Scientist: The target is a sensory transduction regulator from Aerococcaceae.

Its sequence is MSQFKEKFEQLLNEKKLPAKYQEIQKGNHLYRFQFRVSKERVLIVELIIQETDEANFDAQIIYRHVHMLSDYSRQQRALELINELNGARTGYYSLYLAGDGEIYLRNLMRSTQDPLPLYETLVVGSSIARGLQSTFIEELGVSAPIK

The starting minibinder is MAIVRNPKSGKAVEYDPEEDDPFIVAFLELFKANPGNPFFQFLFDMLLPFIKEELEERRRRRR

The two are predicted to dock like this:
């Protein structure tokens, strides 16, 4: 794990993608990134890497607050839209609606000691999340403020 | 300055790999390396108006 972290952090530095690192429960590794989705909105990407002695490990990427549902009477439409988008526009990522109205984009993957596939997945997902902004606003209304 | 072009649609954007938004640059570099990927072609065309607007806005703020 420590060699992977060094390679991954070196790759992030070379690509000028700054991250904030934090160790979390069970020794797992959390990286947070900021990415701009509009003039007024900067969102957070959370990347969690499994702590393990094994060569391959799980990694989870969550693009937070792609939308915040402001009107719960629209919950059924939000779920229908999410199902449509998951079938057509998210590739190997999935959209979810949380109980507090957060719509987020998620990928769970197996990673190797090569940091490049994880980096590429991080970057592609940010573009998908950015590209979905107008669709959610048109179909569900203005996103509620992030608490 | 660099340029990336979608070979399917013909659409293109100029960007500055050193000065422009890092996540935008990262995607454009990935697309430039894989221009035949149909999923990246779709994403590029869908995002291009947003990308152009963000790059222009950022450059104006640096003037």
């Amino acid at each position: 794990m420590s060699q992977f972290k060094e390679k991954f952090e070196q790759l992030l530095n070379e690509k000028k993608l700054p991250a904030k690192y934090q160790e979390i429960q069970k020794g797992n590794h959390l990286y947070r990134f900021q990415f701009r989705v509009s003039k007024e909105r900067v969102l957070i990407v959370e990347l969690i890497i499994q702590e393990t002695d094994e060569a391959n490990f799980d990694a989870q990427i969550i693009y937070r607050h792609v939308h915040m549902l402001s009107d719960y009477s629209r919950q059924q439409r939000a779920l229908e839209l999410i199902n449509e988008l998951n079938g057509a526009r998210t590739g190997y990522y999935s959209l979810y609606l949380a109980g507090d109205g957060e719509i987020y984009l998620r990928n769970l993957m197996r990673s190797t000691q090569d940091p490049l596939p994880l980096y590429e997945t991080l970057v592609v997902g940010s573009s998908i999340a950015r590209g979905l902004q107008s669709t959610f606003i048109e179909e569900l209304g203005v996103s509620a403020p992030i608490k | 300055m660099a340029i990336v072009r979608n070979p399917k649609s013909g659409k293109a954007v100029e960007y500055d790999p050193e000065e422009d938004d890092p996540f935008i640059v990262a995607f454009l570099e990935l697309f430039k390396a894989n221009p035949g990927n149909p999923f990246f072609q779709f994403l590029f065309d869908m995002l291009l108006p947003f990308i152009k607007e963000e790059l222009e806005e950022r450059r104006r703020r640096r003037r």

Colleague: The structures and binding effects here are all computed predictions, so experiments might show something different.

Scientist: What does M46→S do in the binder's second helix?

Colleague: Predicted binding is about the same, so the starting design remains the incumbent, the best so far. Methionine rests against the target's G131, whereas the shorter serine has no lasting contact. Elsewhere, binder F23 picks up target L122.

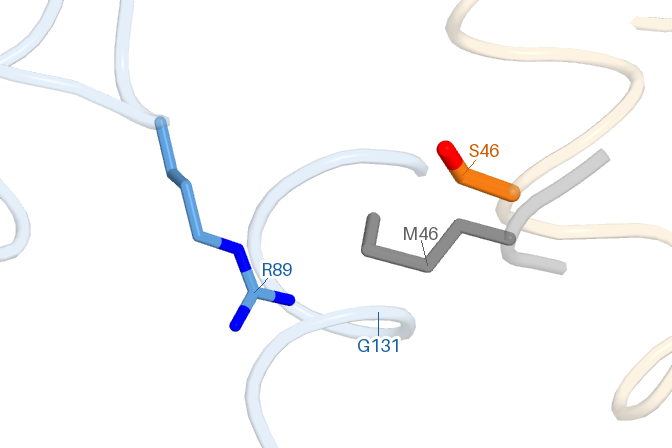
M46→S is shown near target R89 and G131, with the old side chain gray, the new one orange and target residues blue. These views use one predicted model apiece and draw its polar contacts as dashes; the text counts only contacts that most of the models share.

Scientist: And F50→Y, a turn further along?

Colleague: It makes no real difference to predicted binding and is not kept. Phenylalanine lies against target V37 and R130. The tyrosine variant cannot be placed reliably, so what its hydroxyl does is unknown.

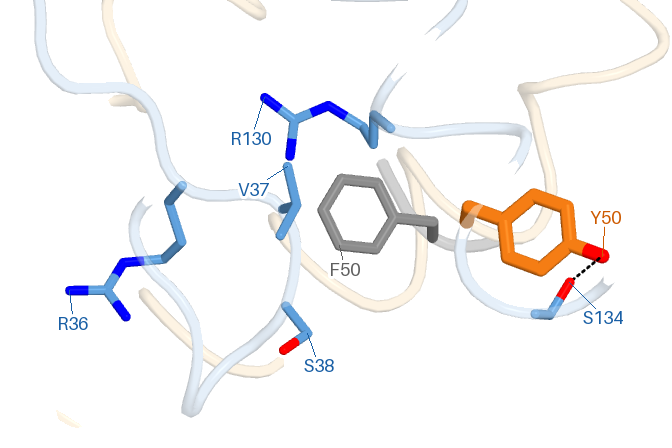
F50→Y is shown with target R36, V37, S38, R130 and S134.

Scientist: What about F27→S + F50→W, one mutation in each helix?

Colleague: Predicted binding again holds level, and the incumbent stays. Binder F27 originally meets target S127, while F50 meets target V37 and R130. One ring is removed and the other enlarged, but the resulting pose is too uncertain to explain the tie.

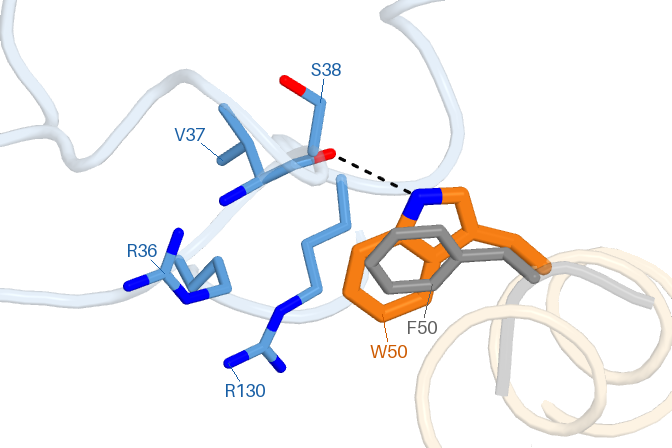
F50→W is shown beside target R36, V37, S38 and R130.

Scientist: How does P22→V + M46→D fare?

Colleague: The pair is predicted to leave binding unchanged and is dropped. In the first helix, proline only grazes target K16 and L17, while valine settles against L17. Aspartate trades methionine's contact with target G131 for a salt bridge to R89. New contacts need not bring a net gain.

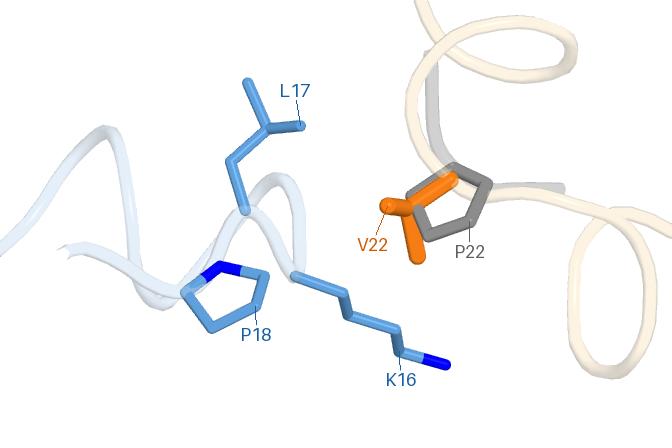
P22→V is shown with target K16, L17 and P18.

Scientist: Suppose the second helix takes F50→N + E54→K?

Colleague: Expected binding scarcely moves, so neither is retained. Asparagine gives up the ring's contacts with target V37 and R130. Binder position 54 stays peripheral, brushing target R36 as glutamate and V37 and S38 as lysine. The ring at 50 seems dispensable.

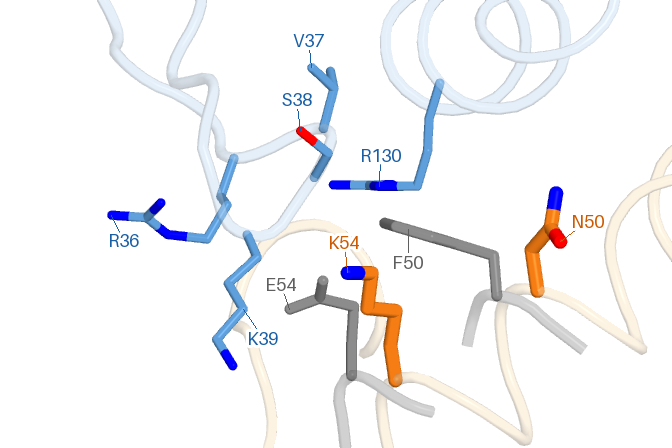
F50→N + E54→K is shown near target R36 through K39 and R130.

Scientist: What happens with F39→L, early in the second helix?

Colleague: This step is predicted to improve binding and gives a new incumbent. Phenylalanine presses on target G91 and I128, while leucine only skims V124. Farther along, binder E53 gains packing and a salt bridge with target K39. Perhaps the smaller hydrophobic side chain lets the helix sit better.

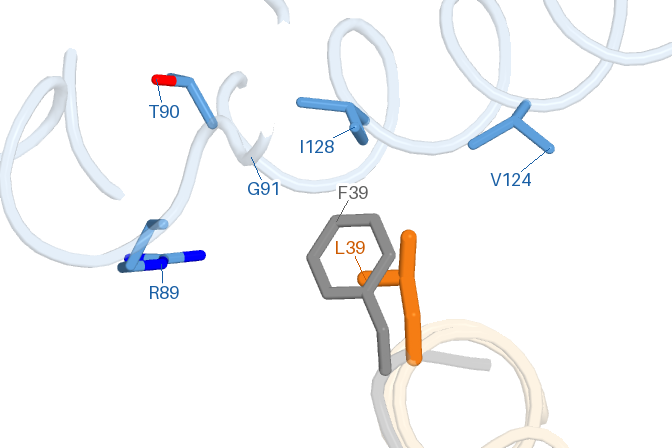
F39→L is shown among target R89, T90, G91, V124 and I128.

Scientist: On that background, what does P22→W do?

Colleague: It is predicted to impair binding severely and is discarded. Proline lightly touches target K16 and L17, and the tryptophan variant has no dependable pose. Since valine was tolerated in an earlier pair, the indole may simply be too bulky.

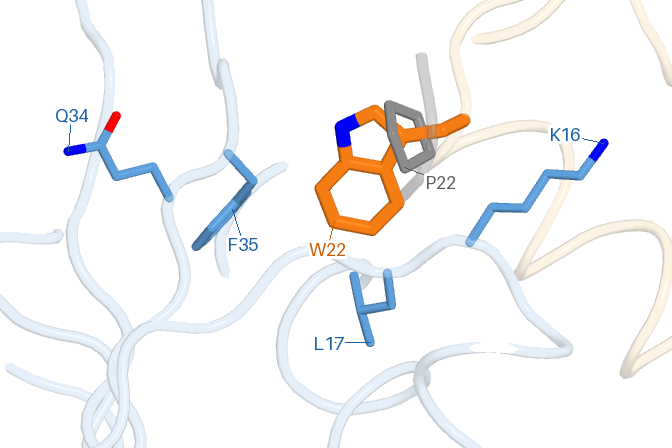
P22→W is shown near target K16, L17, Q34 and F35.

Scientist: And the proline in the second helix, with P49→D?

Colleague: No appreciable change in binding is predicted, so proline stays. Neither residue holds a contact with the target, which may explain the indifference, although binder E53 loses its packing against target K39.

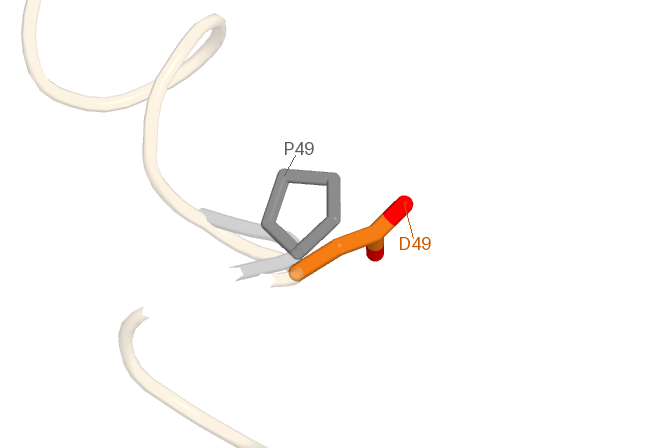
P49→D is shown with no target residue close enough to draw.

Scientist: What comes of L30→A + E53→D?

Colleague: Together they are predicted to impair binding greatly, and the incumbent stands. Binder L30 leans on target E120, and binder E53 pairs with target K39. Shortening both could put those partners out of reach, but the new pose is uncertain and neither mutation can be blamed alone.

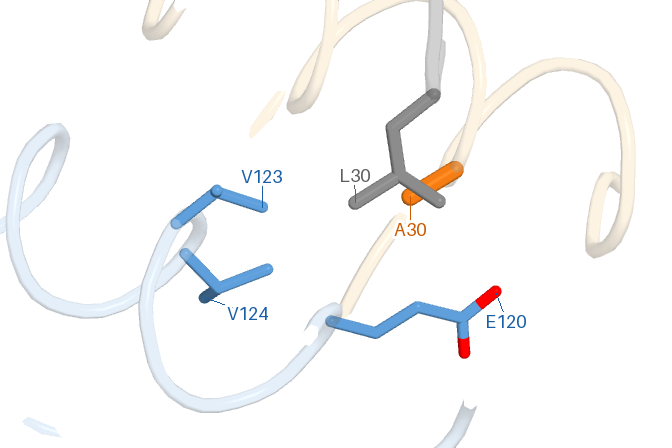
L30→A is shown with target E120, V123 and V124.

Scientist: How about F27→R in the first helix?

Colleague: Predicted binding falls sharply, so phenylalanine stays against target S127. The arginine variant has no trustworthy placement. Serine here tied as part of a pair, so the trouble may be a long, charged side chain beside a largely nonpolar surface, more than loss of the ring.

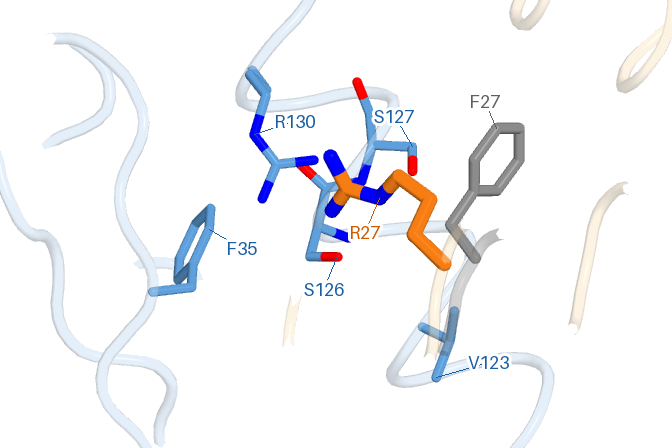
F27→R is laid onto the earlier design's pose, near target F35, V123, S126, S127 and R130.

Scientist: And A26→F + F40→V?

Colleague: This step is predicted to impair binding heavily and is set aside. The small binder A26 fits against target L17 and V123, while binder F40 covers target V124. Crowding at 26 or a gap at 40 is plausible, but the mutations come together and yield no reliable pose.

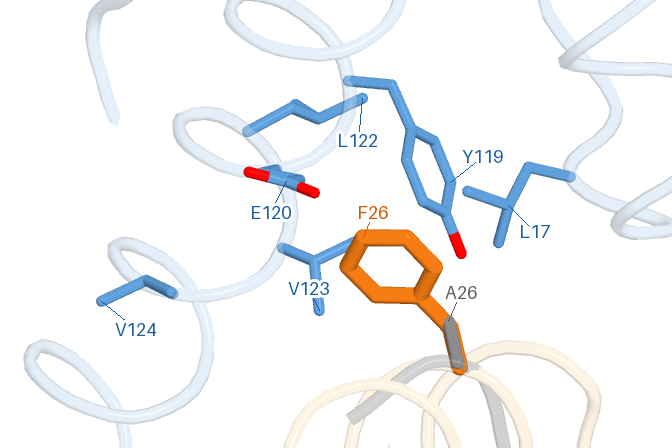
A26→F is laid onto the earlier design's pose, with target residues including L17, V123 and V124.

Scientist: What does D21→S + E57→A do?

Colleague: It is predicted to impair binding, so both acidic residues remain. Binder position 21, in a loop, has no stable target contact either way, and alanine at 57 loses only a glancing touch on target K39. Those contacts hardly explain it, though less negative charge could weaken attraction to nearby basic residues.

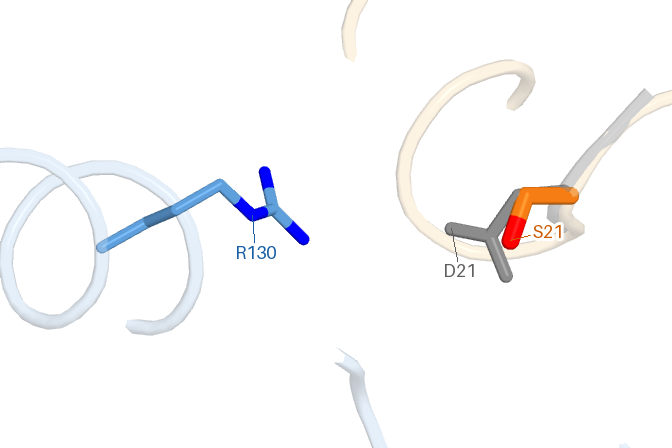
D21→S is shown with target R130.

Scientist: What about F42→Y in the second helix?

Colleague: Binding is predicted to improve, and tyrosine joins the incumbent. Phenylalanine has no consistent partner, but tyrosine hydrogen-bonds to target R89. The added hydroxyl probably puts an idle ring to use, even as binder F50 loses contact with target S38.

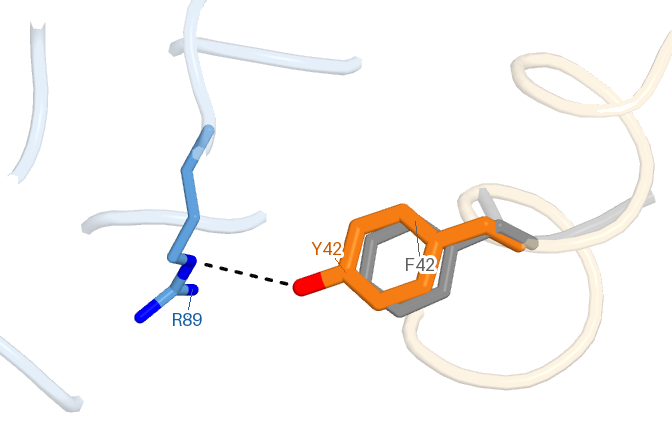
F42→Y is shown beside target R89.

Scientist: How does M46→L + F50→E compare?

Colleague: The pair is predicted to improve binding, and both carry forward. Leucine preserves methionine's contact with target G131. Glutamate lies along target R130, as the ring did, and adds a salt bridge to it. Charge pairing is an appealing explanation, though this step does not separate the mutations.

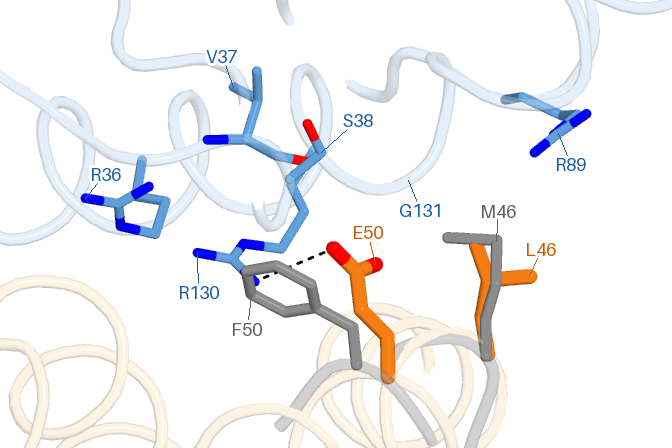
M46→L + F50→E is shown with target R36, V37, S38, R89, R130 and G131.

Scientist: Then what does L46→H do?

Colleague: It is predicted to impair binding strongly, so leucine stays. Histidine still touches target G131 and adds hydrogen bonds to its backbone and to target R89. The contacts do not explain the loss, and polarity alone is a doubtful cause, since earlier designs tolerated serine and aspartate.

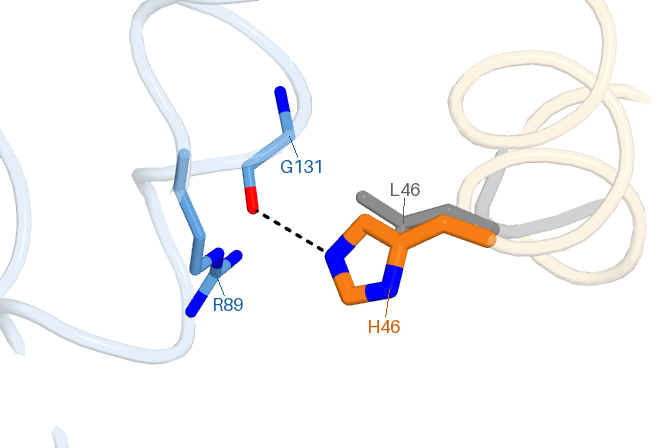
L46→H is shown near target R89 and G131.

Scientist: And E57→Y, toward the end of that helix?

Colleague: A large loss of binding is predicted, and the mutation is rejected. Tyrosine rests on target K39 but cannot reproduce glutamate's salt bridge. Binder R58 also comes up against the like-charged target R36, and binder L46 leaves target G131. Lost attraction and added repulsion may both contribute.

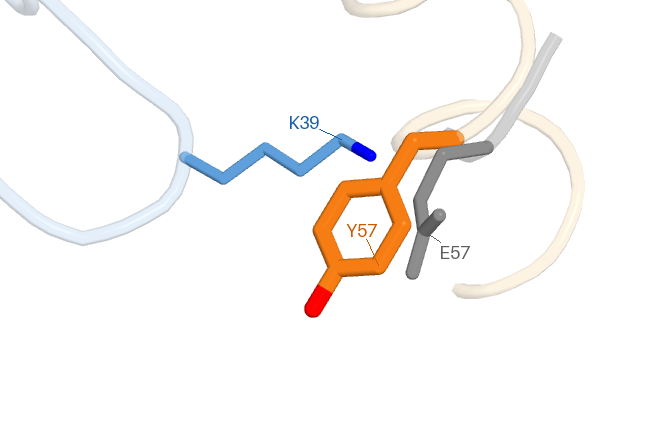
E57→Y is shown beside target K39.

Scientist: What happens with E50→W?

Colleague: Tryptophan is predicted to impair binding markedly, so glutamate remains. Packing on target R130 survives and binder Y42 gains packing on target R89, but the salt bridge to R130 disappears. The earlier tie involving tryptophan was against phenylalanine, so this loss probably reflects the value of the negative charge.

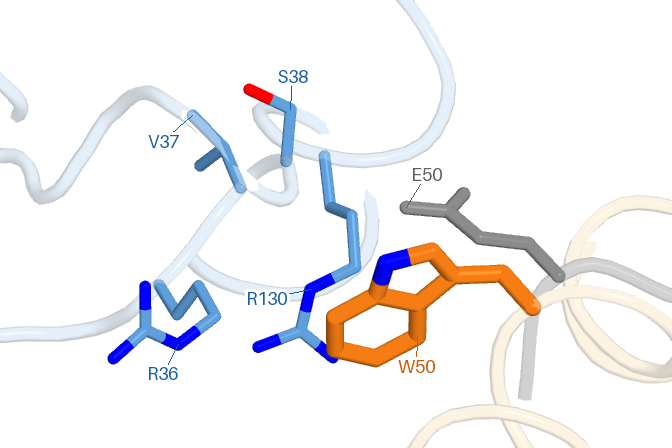
E50→W is shown with target R36, V37, S38 and R130.

Scientist: What about L43→V in the second helix?

Colleague: This is predicted to improve binding and becomes the incumbent. Valine meets target S127 and I128, just as leucine does. Meanwhile, binder F27 gains target V124, and binder Y42 nestles against target R89 and hydrogen-bonds to its backbone. The shorter side chain may let its neighbours draw closer.

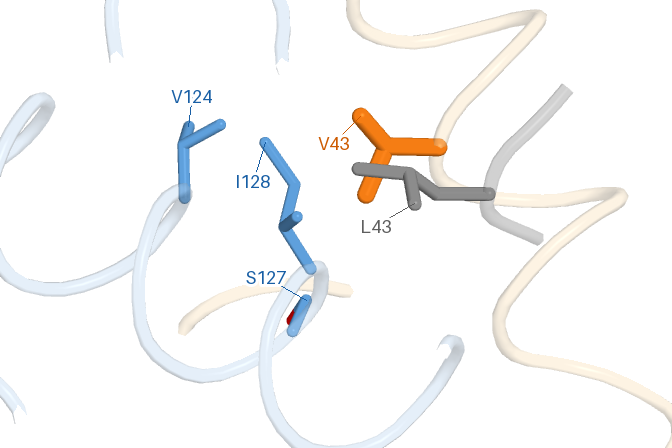
L43→V is shown among target V124, S127 and I128.

Scientist: And E50→D?

Colleague: Predicted binding is essentially unchanged, so glutamate is kept. In the incumbent it touches target R130 and G131 and hydrogen-bonds to S134. Aspartate touches R130 and forms a salt bridge with it, while binder F23 gains target L122. Either acid appears to suit the site.

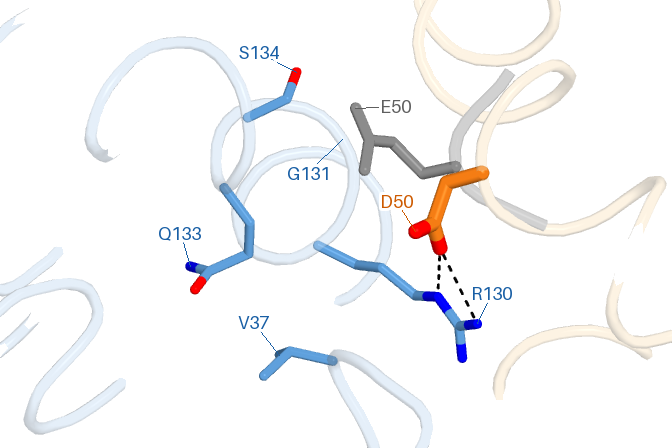
E50→D is shown with target V37, R130, G131, Q133 and S134.

Scientist: Which design comes out best overall?

Colleague: The one carrying F39→L + F42→Y + L43→V + M46→L + F50→E. Together these are predicted to improve binding greatly over the start, and the interface is modelled with confidence.

Its sequence is MAIVRNPKSGKAVEYDPEEDDPFIVAFLELFKANPGNPLFQYVFDLLLPEIKEELEERRRRRR

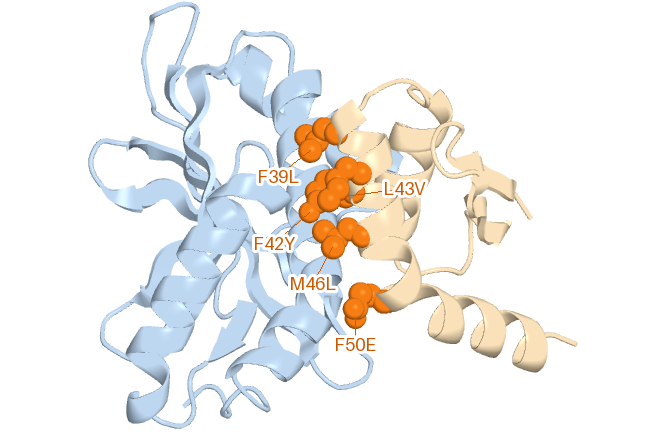
The final complex has the target in pale blue and the binder in pale orange, with side chains that differ from the start as orange spheres.

Scientist: So what does this target want from a binder?

Colleague: The predictions favor a hydrophobic face along the target helix from E120 to L132. From the binder's first helix, F23 meets target L17, F33, F35 and S126, while A26, F27 and L30 cover target V123, V124, S127 and E120. The second helix supplies F40, L46 and L47, with smaller aliphatic residues preferred at two sites: leucine at 39, now against target Y92, and valine at 43.

Around that face, they favor polar partners for the target's basic residues: tyrosine at binder 42 for R89, an acid at 50 near R130, and glutamates at 18, 54 and 57 for K16, R130 and K39 respectively. They disfavor tryptophan at binder 22, arginine at 27, histidine at 46, and swapping the acids at 50 or 57 for aromatics. Shortening 30 and 53 together is also best avoided, as is enlarging 26 while shrinking 40.